The target is the DUF4224 domain-containing protein from Alcanivorax.

Target sequence: MTSMRFLTEAELEHLTGYRAPSCQRRELLTMGIRFFTRPKDGHPVVLHEDVAATQKKSTKGREPAWQKAS

Starting antibody Fv, numbered sequentially along each chain: VH: QVQLVQSGGEVKKPGASVKVSCKASGYTFTDYGISWVRQAPGQGLEWMGWILPILNAAKYAQKVQGRVSMTIDTHTSTANMELRSLRSDDTAVYYCAKGPKVTSRDGRGRALDVWGQGTTVTVSS VL: DVVMTQSPLSLPVTLGQPASISCRSSQSLLYDGVGNLLSWFQQRPGQSPRRLIYKASNRASGVPDRFSGSGSGTDFTLKISRVEAEDVGVYYCMQDVRYPYTFGGGTKVEIK

This is the structural model for those sequences.
């Protein structure tokens, strides 16, 4: 599988639990997941790799309420 | 036929850890989340969190945050839940349950359609 | 967290008679573009939960049509049109509109 895949809208909604872009960005920040913001609509753009990388870091110990597993 | 088969029951002492496995079959494992739900004796259902195999990402309920790890093995289509620093109030039946389908917005609201048989974890001194 | 409140806690019924279970949420369960994200589960004695209803009113595969769900927003109802002996158990509502997913406290249906 290639490592250069962006999360779809559905995946992003399931990951963050929100549909609204501002809520999604807030949740991604809380989770420590890197994202880019589309200027026109504020929609976050997230690489699949950046979700996985954060998950590897979170397996060691406690994190904020929403954290990733490896 | 969609099926979730869990590992056997365990008896543990306070302070120990337990790992419960859940082997999935009959569907595309990576398309769906796996939730973990527990039920203390004579009590209701408590969602502990889920893992999203396609994203290799987990979300945990605040009550168990910091003590739980959820992982997956896509080679064997198996989800694992480890609960650490066990306390007597962790005595419960632990279930895995399938869903939702994370590749579709319509997959929201369709969670927990198939459940494992449950794994009894007893924590006593 | 979204609080889910079920009533009644215990529901003794006569075989062949209807039964009705209420579930109220502390927040609207309507998810824009999808519907009301409320599910009903049945747990027979000694068994795993079984999903009966999803998205408030859709029967899951293999669920008899004597089970029906209705409601929207914050108020939801599960109905059994004619209770059978195999319907004994505890019924739970659940929301999956927000994390964490939360369940109602359960309604024990028993034959009187």

All structures and outcomes here are computed predictions, with no measured affinity behind them.

The first design swaps A to T at heavy-chain position 58, in CDR-H2, and is strongly favored by the calculation. The alanine only grazes target Q67. The threonine hydrogen bonds to target Q55 through both backbone and side chain, and the pose shifts. Its hydroxyl probably helps by giving the glutamine amide a partner that a methyl group cannot provide. This becomes the working design.

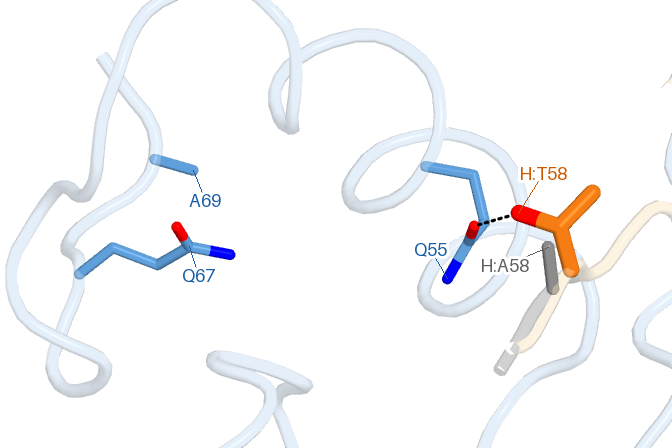
Heavy-chain A to T at position 58 with target Q55, Q67 and A69; close-ups show the old side chain in gray, the new one in orange and target residues in blue. These views use one predicted model apiece and draw its polar contacts as dashes; the description keeps to bonds found in a majority of the models.

A swap of G to E at heavy-chain position 107, in CDR-H3, leaves the calculation essentially unmoved. The glycine brushes target H14, while the glutamate finds no lasting partner. Heavy-chain K59 gains a hydrogen bond to the backbone of target L15, without evident benefit. The swap is not kept.

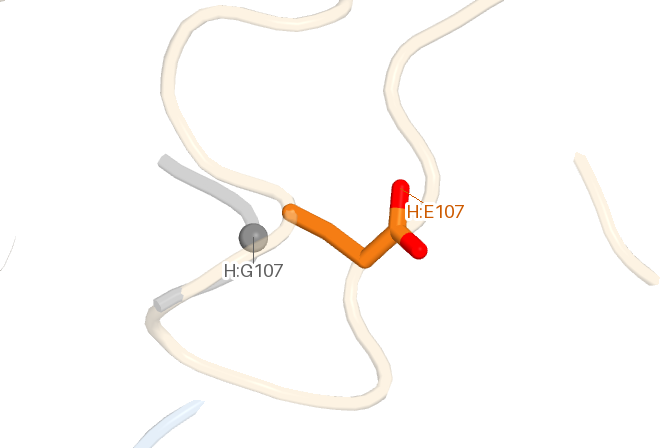
Heavy-chain G to E at position 107, with no target residue near enough to draw.

The next design combines heavy-chain swaps of N to G at position 56, T to A at position 58 and S to D at position 104. The calculation disfavors it. Glycine gives up the asparagine's packing against target A52, and alanine loses the hydrogen bonds to target Q55. Position 104 keeps its backbone hydrogen bond to target H14. The CDR-H2 losses are the likelier cause, consistent with the earlier benefit of threonine, and the working design stands.

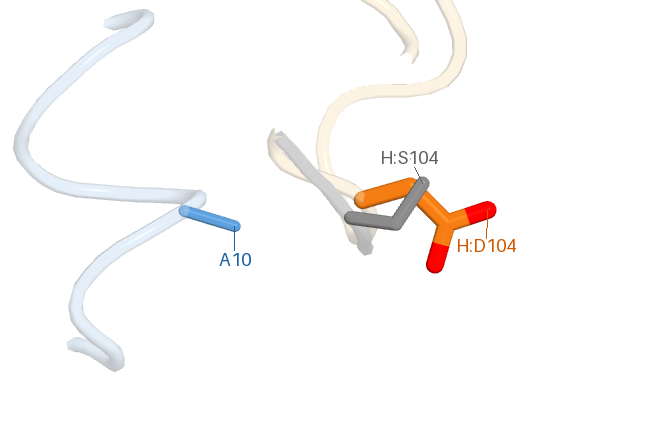
Heavy-chain S to D at position 104, with target A10.

Two CDR-H2 swaps, L to T at heavy-chain position 52 and I to S at position 54, are together favored by the calculation. The leucine has no persistent contact, whereas the threonine just reaches target H14. The serine loses the isoleucine's backbone hydrogen bond to target H48 and lies loosely against target R5 and H48. Heavy-chain K59 picks up the bond to the target L15 backbone. Smaller, polar residues may let the loop settle better, but these contacts do not clearly explain the gain. Both swaps enter the working design.

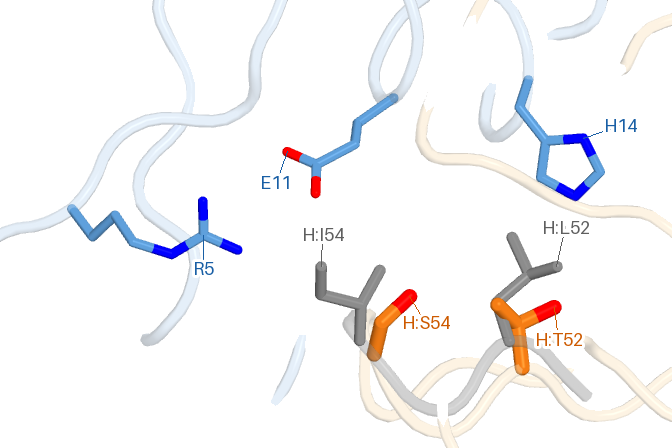
Heavy-chain L to T at position 52 and I to S at position 54, with target R5, E11 and H14.

On this background, G to E at heavy-chain position 107 is neither favored nor disfavored. Neither residue holds a contact with the target, so the added charge apparently has nothing to act on. Glycine stays.

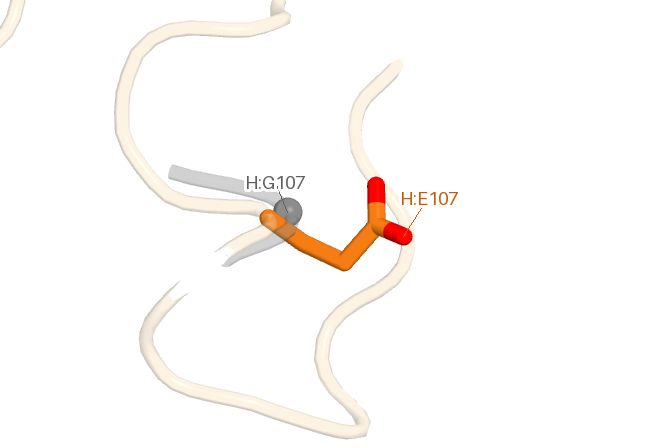
Heavy-chain G to E at position 107, with no target residue within drawing range.

Made alone, S to D at heavy-chain position 104 has no appreciable effect on the calculation. Both residues skim target A10, which offers no charge to pair with an aspartate, and heavy-chain L55 loses contact with target L15. The result supports placing the earlier three-swap penalty in CDR-H2, although the background now differs. The working design retains serine.

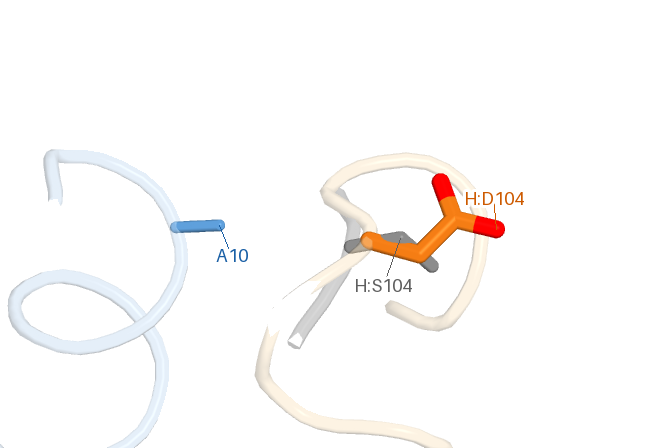
Heavy-chain S to D at position 104, beside target A10.

The calculation is also indifferent to P to L at heavy-chain position 100, in CDR-H3. Leucine turns the proline's glancing contact with target H14 into real packing. Extra hydrophobic contact at this spot does not appear to be enough, and the swap is dropped.

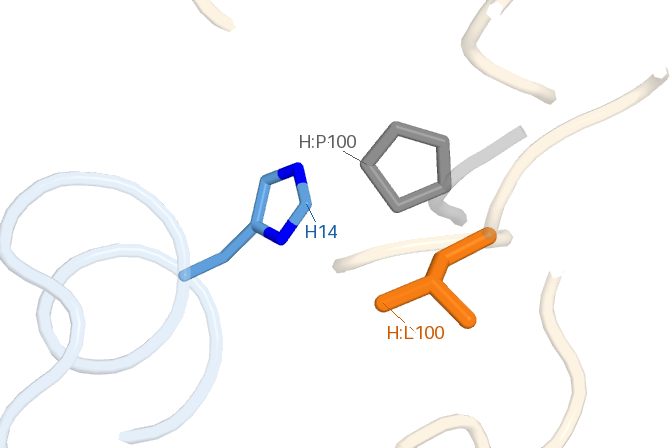
Heavy-chain P to L at position 100, with target H14.

A design with R to I at heavy-chain position 105, R to Y at light-chain position 98 and Y to F at light-chain position 101 is strongly disfavored. It yields no reliable pose, so only the old contacts can be read. Heavy-chain R105, in CDR-H3, forms salt bridges with target E9 and E13 and rests against target R19 despite their like charge. Light-chain R98, in CDR-L3, hydrogen bonds to the backbone of target G17 and lies against target Y18, while light-chain Y101 has no stable contact. Isoleucine cannot pair with glutamates, which makes the lost salt bridges a plausible cause, though either arginine could matter. None of the swaps is kept.

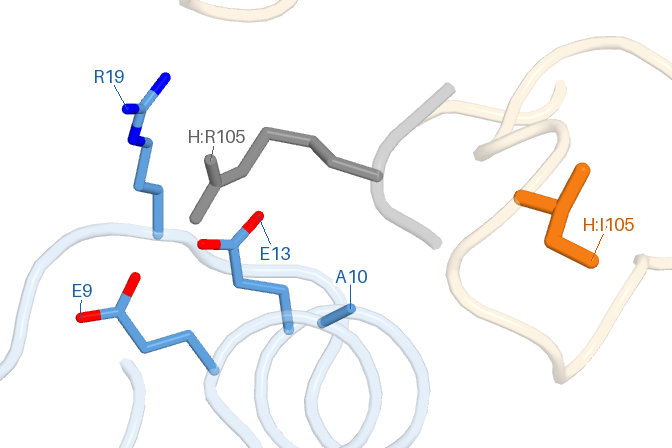
Heavy-chain R to I at position 105, overlaid on the earlier design's pose, with target E9, A10, E13 and R19.

The calculation strongly disfavors L to G at heavy-chain position 55, in CDR-H2. The leucine nestles against target L7, E11 and L15, a largely nonpolar patch, and the glycine design cannot be placed with confidence. Removing the side chain probably leaves that patch uncovered and may also loosen the loop. Leucine remains.

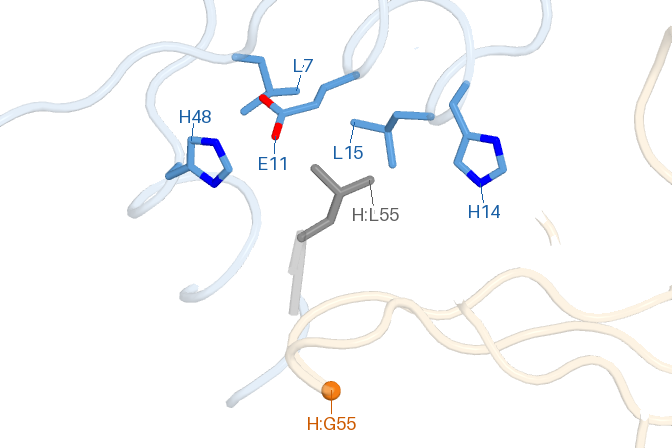
Heavy-chain L to G at position 55, overlaid on the earlier design's pose, with target L7, E11, H14, L15 and H48.

Pairing A to V at heavy-chain position 57 with Y to M at light-chain position 31 is heavily disfavored, and again no dependable pose emerges. The alanine, in CDR-H2, sits against target Q55. The tyrosine, in CDR-L1, hydrogen bonds to target E13 and lies against target E13 and R19. Valine may crowd the first site, and methionine lacks the ring and hydroxyl used at the second, but the two effects cannot be separated. The working design is unchanged.

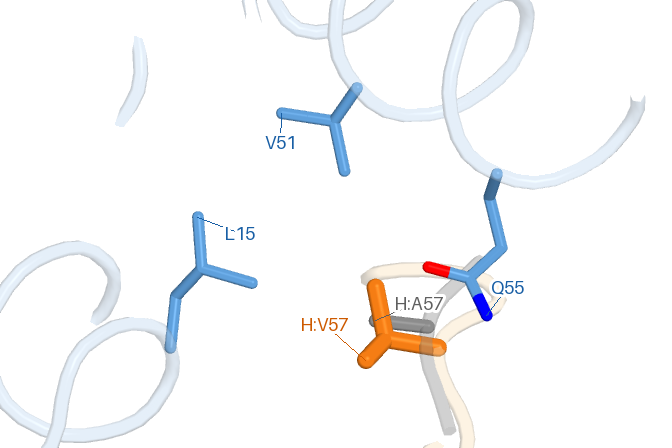
Heavy-chain A to V at position 57, with target L15, V51 and Q55.

With L to F at heavy-chain position 55 and Y to K at light-chain position 99, the design is strongly disfavored by the calculation. Phenylalanine keeps the leucine's contacts and adds target H48. Lysine, in CDR-L3, preserves the hydrogen bond to the target H14 backbone but loses the tyrosine's bond to the histidine side chain and its packing against target H14 and G17. Light-chain Y31 and R98 gain contacts around target G17 and Y18, while heavy-chain A57 leaves target Q55 and heavy-chain K59 loses its bond to target L15. The missing tyrosine ring is a reasonable suspect, though the bulkier phenylalanine could also displace CDR-H2. Neither swap is retained.

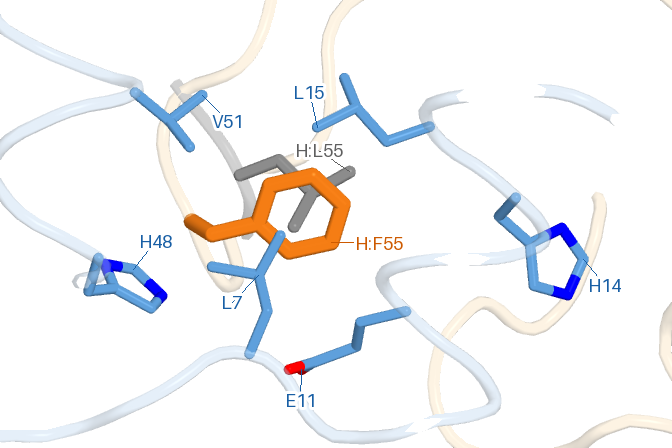
Heavy-chain L to F at position 55, with target L7, E11, H14, L15, H48 and V51.

Swapping S to R at heavy-chain position 104, V to I at light-chain position 97 and Y to R at light-chain position 101 makes little difference to the calculation. The new heavy-chain arginine hydrogen bonds to target H14 through its backbone. Light-chain position 97 still only brushes target G17, and position 101 remains unengaged. Heavy-chain R105 gains packing against target E9 and A10, but heavy-chain L55, heavy-chain R108 and light-chain Y99 lose contacts with target L15, E13 and H14, respectively. The gains and losses may cancel, and the swaps are set aside.

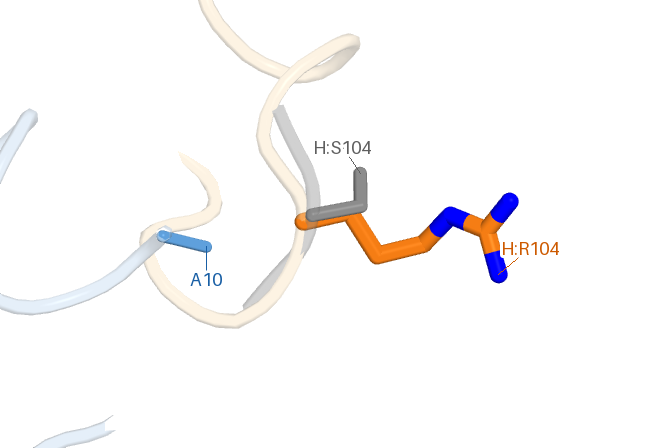
Heavy-chain S to R at position 104, with target A10.

Heavy-chain swaps of G to P at position 33, T to S at position 103 and R to D at position 110 are jointly favored by the calculation. Proline, in CDR-H1, presses against target H14, where glycine has no regular contact. In CDR-H3, position 103 stays at the edge of target A10 and position 110 has no steady partner before or after. The pose shifts, and heavy-chain L55 loses target L15. Proline offers the most visible explanation, adding nonpolar surface and probably stiffening its loop, but the charge reversal could act indirectly. All three swaps pass into the working design.

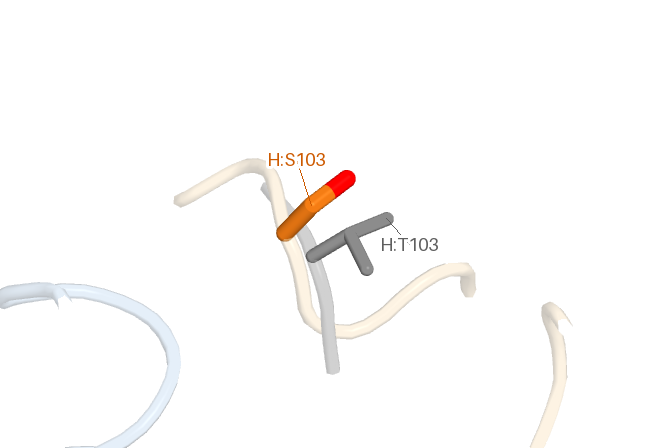
Heavy-chain T to S at position 103, with no target residue close enough to show.

A swap of W to Y at heavy-chain position 50, in CDR-H2, is sharply disfavored. Tryptophan covers target H14 and L15. Tyrosine stays against H14 and adds a hydrogen bond to its backbone, but no longer reaches L15. Heavy-chain K59 also loses its bond to the target L15 backbone, and light-chain Y31 and Y99 lose packing against target E13 and H14, respectively. The broad indole seems to support the surrounding interface in a way that the new hydrogen bond cannot replace. Tryptophan is kept.

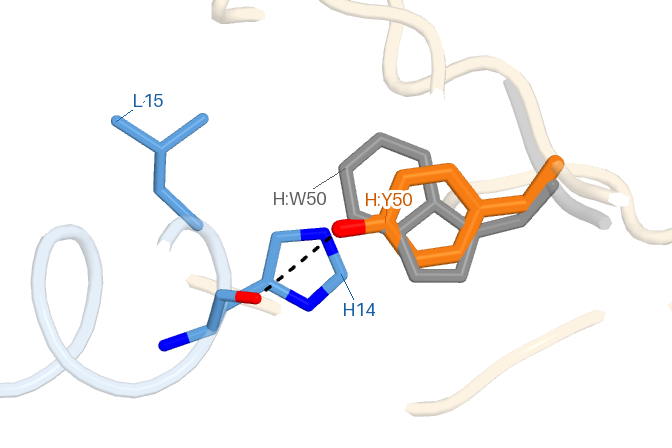
Heavy-chain W to Y at position 50, with target H14 and L15.

The calculation strongly disfavors T to L at heavy-chain position 52 combined with R to Q at light-chain position 98. In the working design, the threonine now both hydrogen bonds to target H14 and sits against it, while the arginine engages target G17 and Y18. Neither replacement holds a contact. The pose shifts, heavy-chain P33 and W50 come away from target H14, and light-chain Y31 loses packing against target E13. New contacts from heavy-chain K59 to target M31 and heavy-chain R108 to target H14 apparently do not compensate. Either swap could be responsible, and neither is adopted.

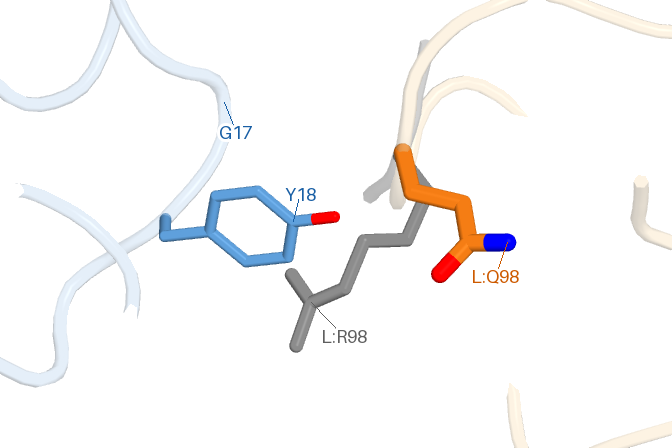
Light-chain R to Q at position 98, with target G17 and Y18.

The best design overall is the working design with heavy-chain P33, T52, S54, T58, S103 and D110 and the original light chain. It is strongly favored over the start, and its predicted interface is moderately confident.

Final sequence: VH: QVQLVQSGGEVKKPGASVKVSCKASGYTFTDYPISWVRQAPGQGLEWMGWITPSLNATKYAQKVQGRVSMTIDTHTSTANMELRSLRSDDTAVYYCAKGPKVSSRDGRGDALDVWGQGTTVTVSS VL: DVVMTQSPLSLPVTLGQPASISCRSSQSLLYDGVGNLLSWFQQRPGQSPRRLIYKASNRASGVPDRFSGSGSGTDFTLKISRVEAEDVGVYYCMQDVRYPYTFGGGTKVEIK

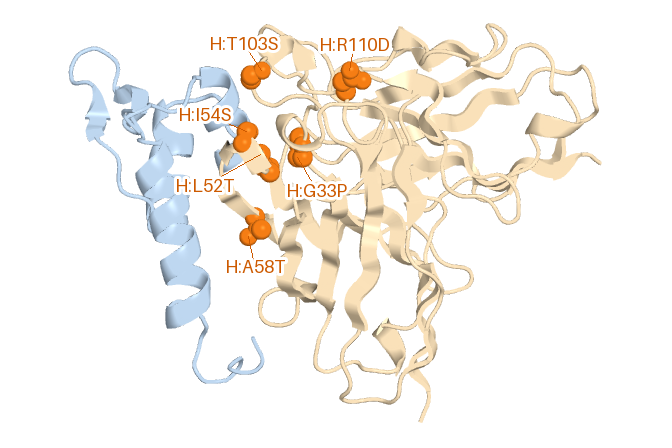
The final complex, with the target in pale blue, the binder in pale orange and side chains that differ from the start as orange spheres.

The predictions favor a binder that surrounds target H14 with rings and compact side chains: heavy-chain P33, W50, T52 and V102, and light-chain Y99. Beside this center, they favor leucine at heavy-chain position 55 against target L7 and E11, and a hydroxyl at heavy-chain position 58 for target Q55. Single swaps give the firmest support to heavy-chain W50, L55 and T58.

The modelled interface also pairs positive residues with the target's glutamates, heavy-chain R105 with E9 and E13 and heavy-chain K59 with E27. Light-chain Y31 and R98 supply hydrogen bonds and packing around target E13 and the G17 to R19 loop. These roles rest on contacts or combined swaps and are less certain.

The predictions argue against shrinking heavy-chain W50 or L55 and, more tentatively, against replacing the contacting arginines and tyrosines. They show no benefit from added charge at heavy-chain positions 104 and 107, or from leucine at heavy-chain position 100.